The binder covers a mostly helical surface of the transcriptional regulator MraZ from an Alphaproteobacteria bacterium, where hydrophobic side chains lie among charged and polar ones. The target sequence, possibly a single domain, is: MRVSGQYDAKLDAKGRVIVPAAHRRAIPQDAEMRLLAAPVFDDRKAIFFCEENYLQNWAKDIHEKLKDARTAGGTPVDSGKIVSLFVGSSREAQIDGQGRLLLPQDFRQACGIKNEARFIGTVGIIEIWKPDAHDEWARNVAAELDENTKARIRFGGFLQSESGS

The starting design is a 69-residue minibinder: SEEEKRLFVRYIELLVEAMEVSLRIMDLMAEREKNGEGMSEEEKELRRELKRLNKQKKEVRREMNRAAQ

Here is the predicted structure of the unmutated complex.
């Protein structure tokens, strides 16, 4: 799934929001889609909307890196636990016949989303932000302009090519 | 390097711990929403712990960035 563009939309009283047409067209026909609250595992205050197989591939990547980094005598991190936490924290989600997506109330609280949301297309993920929070985050990223590589450990990769790493 | 590998493992350990705390917080939030209740002492304590874990994660990430140079 390759998604581009930035769009603002209003939530209704039930917490549903119309997904931008460009983003809806990028979703494969029989994709199993999921929502995650990024604050669970990242410092971005956003809801991630992505395919379930994207989560599985990300978990496999962490698993391989842990196998490579494992040291004798330490308490090993259980890679199966990481998979279980990511899958278990996600929610099944479908865009309804009117193009709306329900954002769970606890996810909205974690991300500060109230009556307006901003959709950001990325490689494999649609990010859903409170507009001000995205503005602030984007300003902080621009101010750093740092190519350090550790962001590639984050779920969803680094935004665009800022990683340069 | 062995330093980078150690820092990566430490980062993942902190990440797992933070995720567990976050998920427990979200469960407590959902429950009090159903019951119309205020925030419990358990939730307040977990939110403080999450703050500490996230700060530690950021510090380890900064160390990893320096070690990669």
């Amino acid at each position: 799934m390759r998604v581009s563009g930035q769009y603002d939309a209003k939530l209704d009283a039930k917490g549903r929001v119309i997904v931008p047409a460009a983003h809806r067209r990028a979703i494969p026909q029989d994709a199993e889609m999921r929502l995650l609250a990024a604050p669970v595992f990242d410092d971005r205050k956003a809801i991630f909307f992505c395919e379930e197989n994207y989560l599985q591939n990300w978990a496999k990547d962490i698993h391989e890196k842990l196998k490579d980094a494992r040291t004798a005598g330490g308490t090993p991190v259980d890679s199966g636990k990481i998979v279980s936490l990511f899958v278990g924290s996600s929610r099944e989600a479908q865009i309804d016949g009117q193009g709306r997506l329900l954002l769970p109330q606890d996810f909205r609280q974690a991300c500060g989303i109230k009556n307006e949301a901003r959709f950001i297309g990325t490689v494999g993920i649609i990010e859903i932000w409170k507009p001000d929070a995205h503005d602030e985050w984007a300003r902080n990223v621009a101010a750093e302009l740092d190519e350090n590589t550790k962001a590639r450990i984050r779920f969803g990769g680094f935004l665009q090519s800022e990683s340069g790493s | 390097s062995e330093e980078e590998k150690r820092l990566f493992v430490r980062y993942i350990e902190l990440l797992v711990e933070a995720m567990e705390v976050s998920l427990r917080i979200m469960d407590l939030m959902a429950e009090r929403e159903k019951n119309g209740e205020g925030m419990s002492e358990e939730e307040k304590e977990l939110r403080r712990e999450l703050k500490r874990l996230n700060k530690q994660k950021k510090e380890v990430r900064r160390e990893m960035n320096r070690a990669a140079q």

All structures and effects on binding here are a model's predictions, not measurements. Each mutant carries one replacement in the binder and is compared with the template, the best design so far.

Q: In the binder's first helix, Met29 rests on the target's Gln109. Would dropping Met29Glu from the panel mean missing a better binder?

A: No, it is predicted to bind about the same, so the template stays. Glu29 keeps the contact, the binder shifts, and its Glu33 gains a hydrogen bond to Gln109. This polar neighbour seems to tolerate a charge.

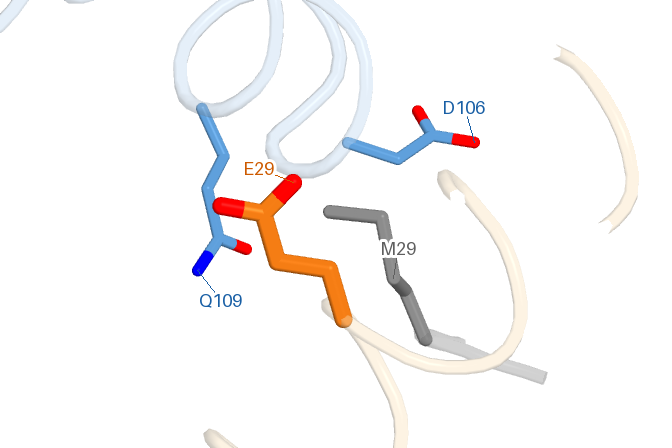
Met29Glu near the target's Asp106 and Gln109, with the old side chain gray, the new one orange and target residues blue. Dashes in these pictures mark polar contacts in a single prediction; the text follows the consensus of the predictions, so the two can differ.

Q: Leu23, also in the first helix, packs against the target's Val40 and Ser89. How does Leu23Thr affect recognition?

A: Predicted recognition suffers, and the model cannot place the mutant reliably. Shorter, more polar threonine probably covers Val40 less well.

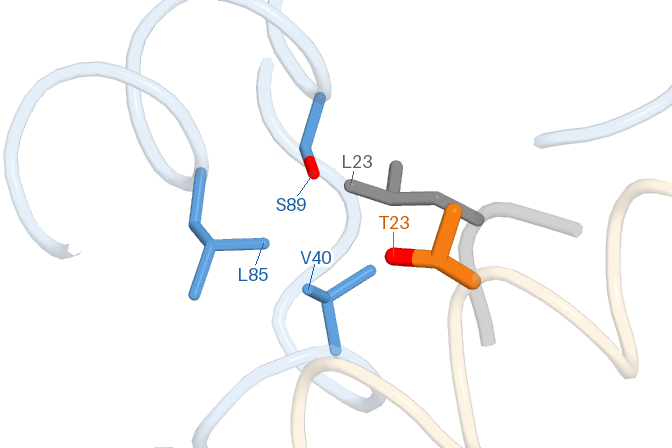
Leu23Thr with the target's Val40, Leu85 and Ser89.

Q: Asn65, in the binder's second helix, has no lasting contact with the target. Does Asn65Ala make the binder stickier?

A: No, it is modelled as about equally sticky and is not kept. Alanine finds no partner either, although the binder's Ile12 gains contact with the target's Ile62.

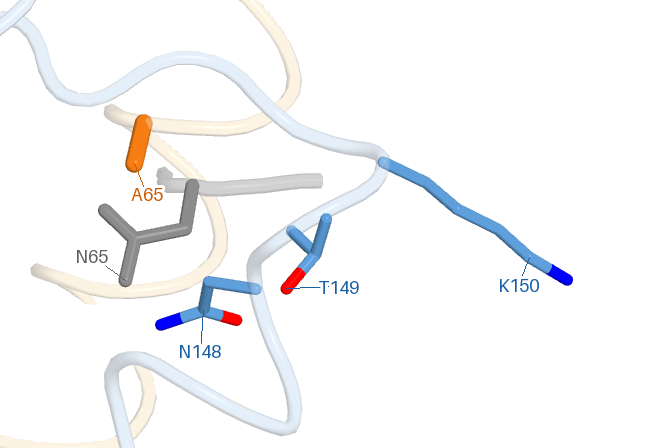
Asn65Ala with the target's Asn148, Thr149 and Lys150.

Q: Suppose Leu23Phe replaced the leucine lying against the target's Val40 and Ser89. Would the binder be poorer?

A: Yes, a poorer one is predicted, with no dependable binding arrangement. Since threonine also falls short, leucine's shape probably matters along with its hydrophobicity.

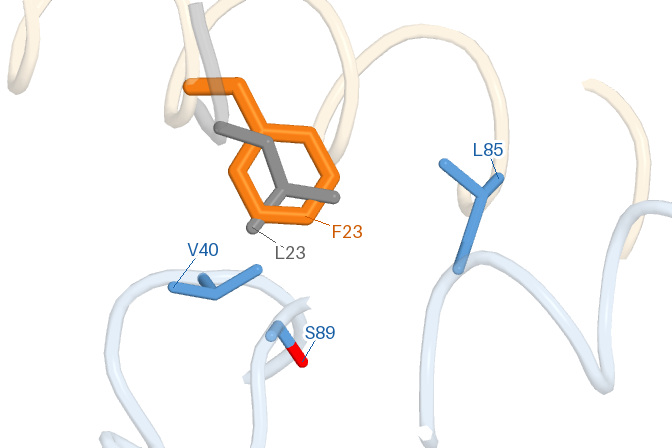
Leu23Phe with the target's Val40, Leu85 and Ser89.

Q: Asn65Glu puts a charge on the binder's unpartnered Asn65. Would skipping it mean missing a better binder?

A: No, expected binding is about the same, and the template stays. Glu65 makes no stable contact, which may explain the indifference. Elsewhere, the binder's Val16 loses touch with the target's Ile82.

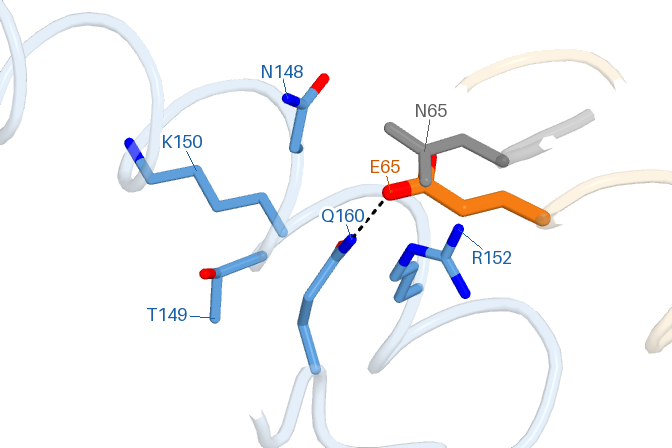
Asn65Glu with the target's Lys150, Arg152 and Gln160.

Q: Lys5, early in the first helix, leans on the target's Ala69. What does Lys5Glu do to recognition?

A: Recognition is predicted to suffer, and the binder's placement becomes uncertain. Glutamate may be repelled by the target's nearby Asp68.

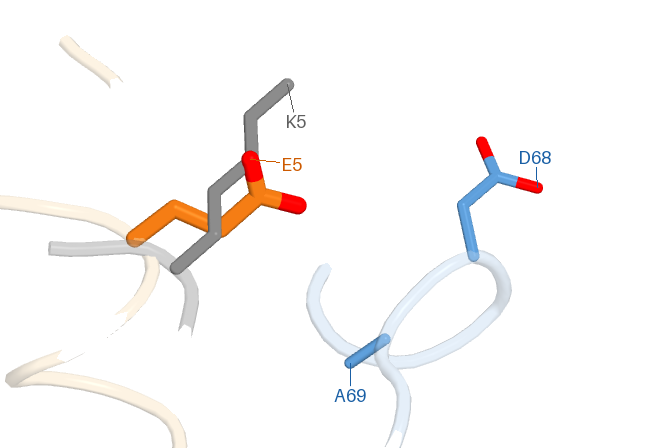
Lys5Glu with the target's Asp68 and Ala69.

Q: The first helix's Met26 lies against the target's Asp106 and Phe107. Does Met26Trp make the binder stickier?

A: No, it is computed to be less sticky, with no trustworthy docked structure. A rigid double ring may not fit where flexible methionine does.

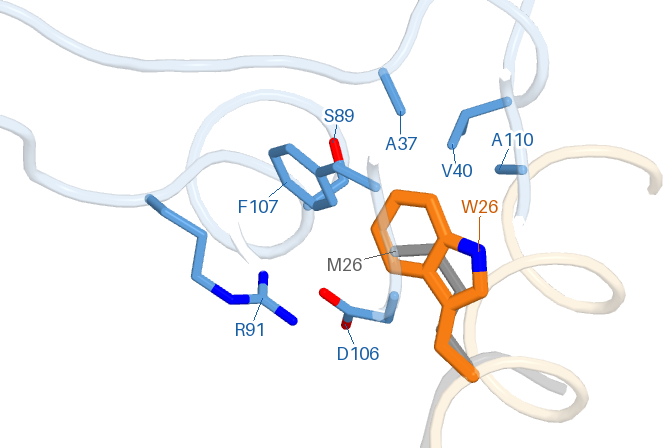
Met26Trp with the target's Ala37, Asp106, Phe107 and Ala110.

Q: Suppose Met26Lys occupied that spot beside the target's Asp106 and Phe107. Would the binder be poorer?

A: Yes, the prediction is poorer and the docking again unreliable. Lysine could in principle pair with Asp106, but burying its charge beside Phe107 probably costs more.

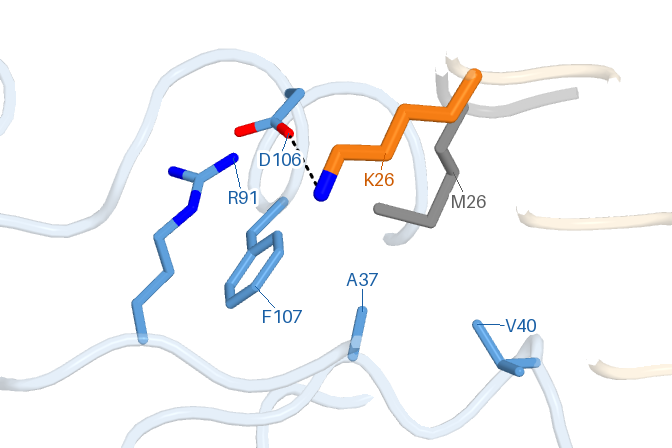
Met26Lys with the target's Arg91, Asp106 and Phe107.

Q: Asn54, in the second helix, has no regular partner on the target. Would leaving out Asn54Arg mean missing a better binder?

A: Yes, it is predicted to bind better and becomes the template. Arg54 forms a salt bridge with the target's Asp43 and hydrogen bonds to the backbone of Pro39 and Asp42. Its length and positive charge apparently suit this acidic loop. The binder's Ser22 also gains a hydrogen bond to the Pro39 backbone, and Glu33 packs against Gln109.

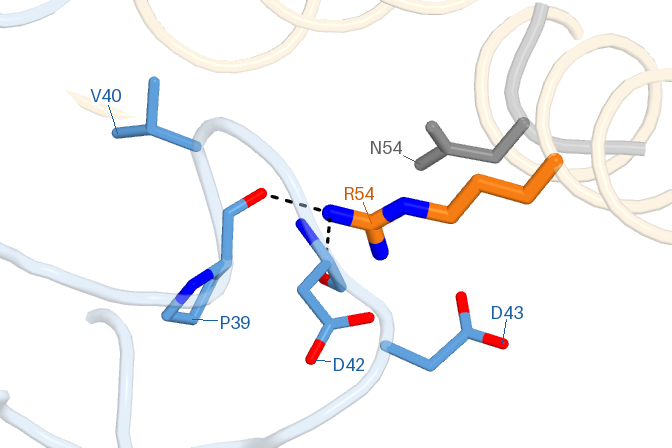
Asn54Arg with the target's Pro39, Asp42 and Asp43.

Q: In this template, Met26 sits among the target's Ala37, Phe107 and Ala110. How does Met26Tyr affect recognition?

A: Modelled recognition suffers badly, and no convincing placement emerges. Together with tryptophan and lysine, this suggests a snug hydrophobic site that suits neither rings nor charge.

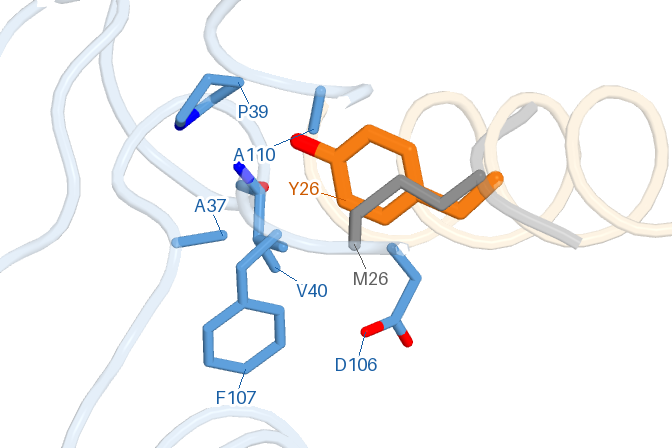
Met26Tyr with the target's Ala37, Phe107 and Ala110.

Q: The binder's Met29 still touches the target's Gln109. Does Met29Leu make it stickier?

A: Yes, it is predicted to be stickier and is carried forward. Leu29 keeps the same partner, while Arg54 adds packing against the target's Asp42. The contacts explain little, though leucine's lower flexibility may help.

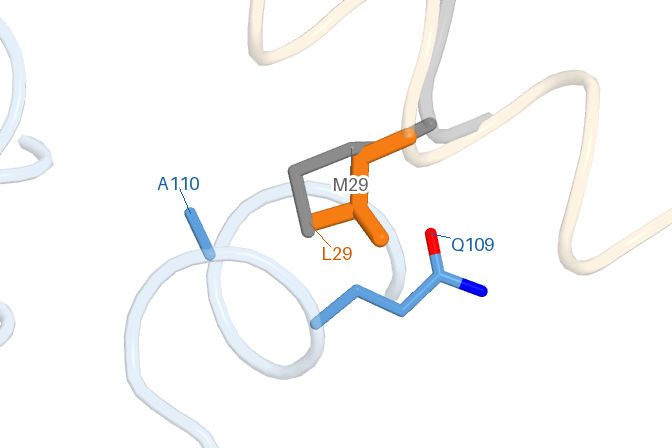
Met29Leu with the target's Gln109 and Ala110.

Q: Midway along the first helix, Met19 touches the target's Val40, Phe41, Leu85 and Phe86. With Met19Val, would the binder be poorer?

A: Yes, far poorer by prediction. Val19 keeps three partners and loses Phe86. Valine branches right beside the backbone, which suits helices poorly and may crowd this patch.

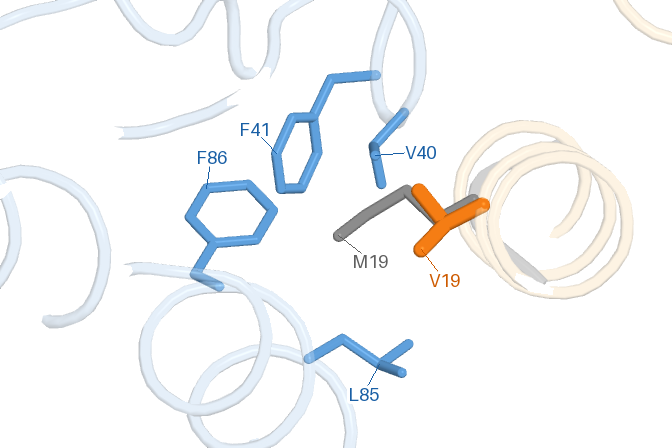
Met19Val with the target's Val40, Phe41, Leu85 and Phe86.

Q: The template's Leu23 rests on the target's Val40. Would dropping Leu23Tyr mean missing a better binder?

A: No, predicted binding declines sharply. Tyr23 leaves Val40 to pack against Leu85 and Ser89 and hydrogen bond to the Leu85 backbone. The binder's Glu20 loses Leu85, and Arg54 its packing on Asp42. As with threonine and phenylalanine, the likely cost is losing leucine's fit.

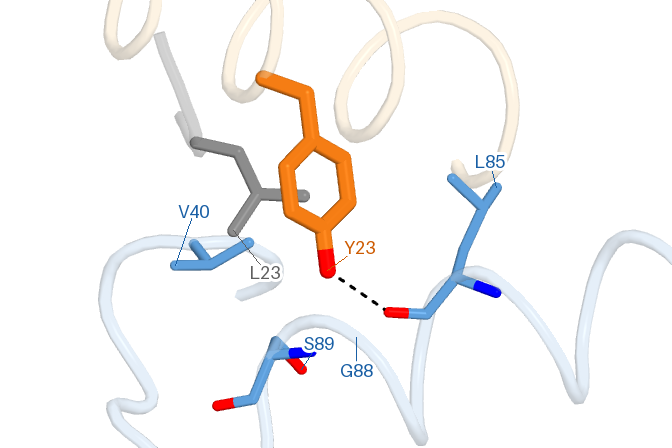
Leu23Tyr with the target's Val40, Leu85 and Ser89.

Q: Val16, in the first helix, contacts the target's Lys81, Ile82 and Leu85. What does Val16Gln do to recognition?

A: Computed recognition looks essentially the same, so valine stays. Gln16 keeps all three partners and adds a hydrogen bond to the Ile82 backbone. Other changes may cancel out: the binder's Val9 and Leu15 gain Val77 and Ile82 respectively, while Lys5 loses Ala69 and Ile12 loses Ile62.

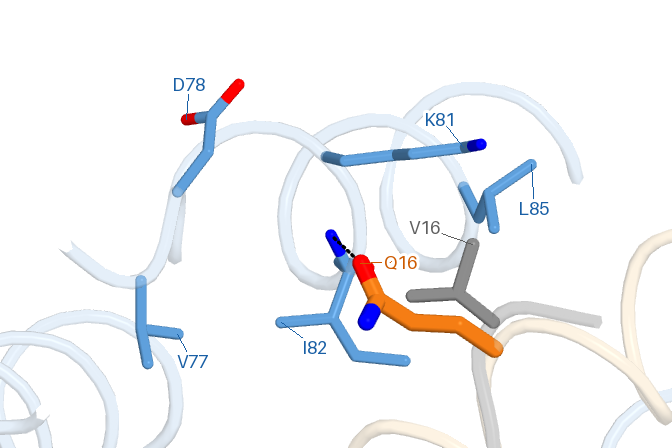
Val16Gln with the target's Lys81, Ile82 and Leu85.

Q: Met19Ala changes the methionine that touches the target's Val40, Phe41, Leu85 and Phe86. Is the binder stickier?

A: Yes, it is modelled as stickier and becomes the template. Ala19 touches only Val40 and Phe86, the binder's Ile12 and Val16 lose Ile82, and Ser22 loses a hydrogen bond to the Val40 backbone. These losses do not explain the gain. Small, helix-friendly alanine may let the helix settle in a way that long methionine and branched valine do not.

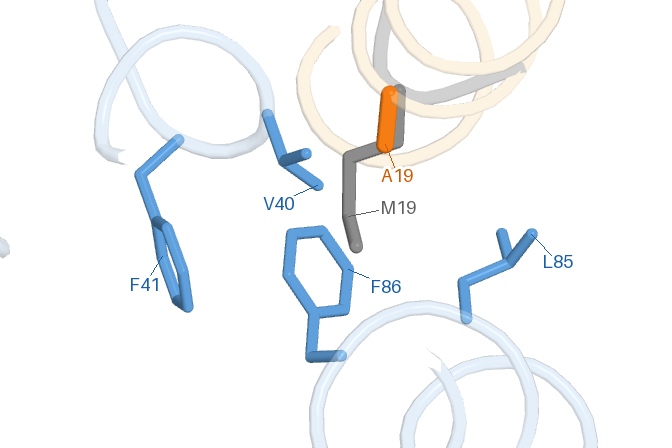
Met19Ala with the target's Val40, Phe41, Leu85 and Phe86.

Q: One helical turn earlier, Leu15 packs against the target's Trp58 and Phe86. With Leu15Phe, would the binder be poorer?

A: Yes, a poorer one is expected. Phe15 keeps Phe86 but trades Trp58 for Phe41. The binder's Ala19 moves from Phe86 to Leu85, Ser22 gains Val40, and Glu20 and Arg54 each lose packing. The ring probably disturbs how the helix sits.

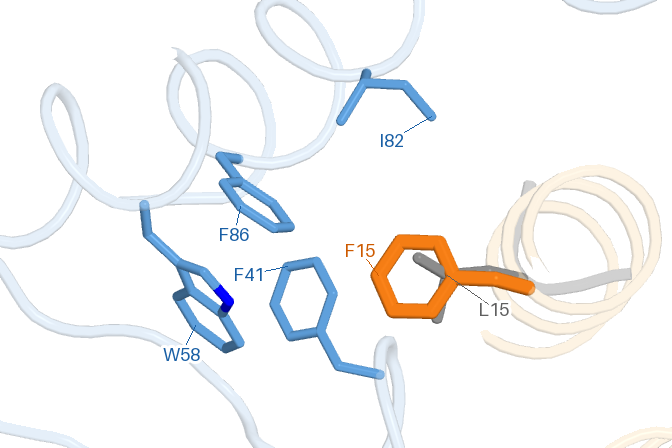
Leu15Phe with the target's Phe41, Trp58 and Phe86.

Q: The binder's Lys5 now lies against the target's Asp68 and Ala69. Would omitting Lys5Arg mean missing a better binder?

A: No, predicted binding falls steeply. Arg5 instead hydrogen bonds to the backbone of the target's Lys65, and the binder shifts. Its Phe8 and Ile12 lose Ile62, and Ile12 loses Val77, though new contacts form with Val77 and Ile82. With glutamate also unfavorable, lysine's shape seems to matter as well as its charge.

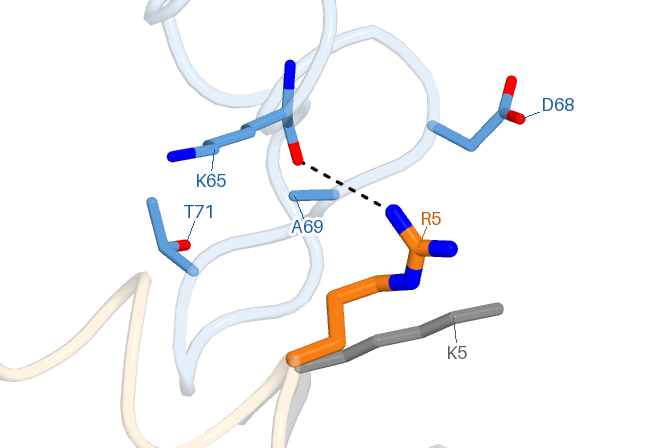
Lys5Arg with the target's Lys65, Asp68 and Ala69.

Q: The binder's Asn65 still has no steady partner. How does Asn65Ala affect recognition in the current template?

A: Predicted recognition is essentially unchanged, and asparagine stays. Alanine again makes no lasting contact, so this position appears to lie outside the working interface.

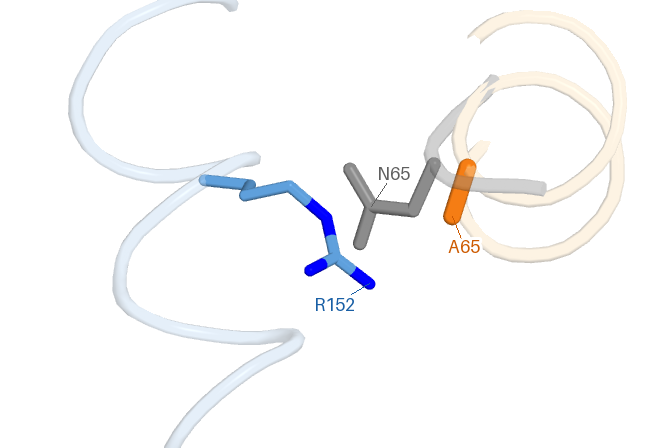
Asn65Ala with the target's Arg152.

Q: Leu15Val alters the binder's leucine against the target's Trp58 and Phe86. Is the mutant stickier?

A: No, it is predicted to be much less sticky. Val15 only grazes Phe41. The binder's Ile12 and Val16 gain Ile82, but Ile12 loses Val77, Ala19 swaps Phe86 for Phe41, and Arg54 loses packing on Asp42. Valine seems too short to reach the site, and phenylalanine too bulky to fit it.

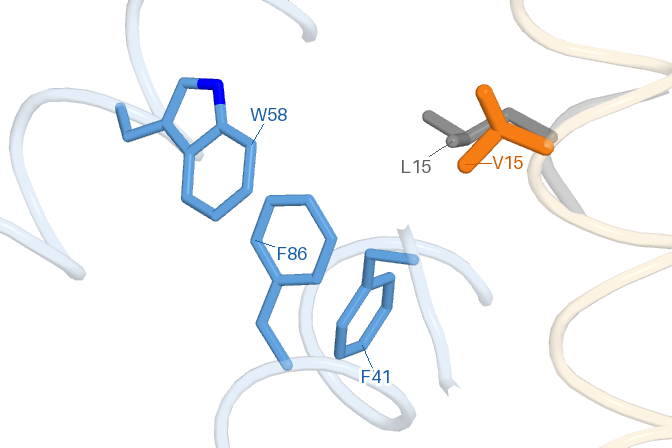
Leu15Val with the target's Phe41, Trp58 and Phe86.

The best design is Met19Ala+Met29Leu+Asn54Arg, predicted to bind far better than the starting design and with a confidently modelled interface: SEEEKRLFVRYIELLVEAAEVSLRIMDLLAEREKNGEGMSEEEKELRRELKRLRKQKKEVRREMNRAAQ

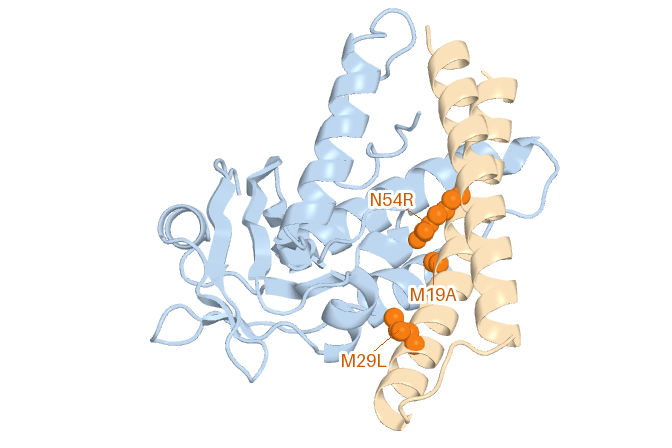
The final complex, with the target pale blue, the binder pale orange and the side chains that differ from the start as orange spheres.

For this target, the predictions favor a helix of closely fitted, largely hydrophobic side chains. They favor the binder's Leu15 against Trp58 and Phe86, small Ala19 against Val40 and Phe86, Leu23 against Val40 and Ser89, Met26 against Ala37, Phe107 and Ala110, and Leu29 beside Gln109. Lysine is preferred at position 5, beside Asp68 and Ala69. The binder's Phe8 and Ile12 cover the target's Ile62 and Leu66, and its Glu20 pairs with Lys81, although these three were never varied.

On the second helix, the predictions favor long, positive Arg54 at the target's acidic Asp42 and Asp43 loop, where the binder's Lys58 also forms a salt bridge. Position 16 accepts glutamine, and position 65 accepts alanine or glutamate. The predictions argue against aromatic rings at 15, 23 and 26, valine at 15 and 19, threonine at 23, lysine at 26, and glutamate or arginine at 5.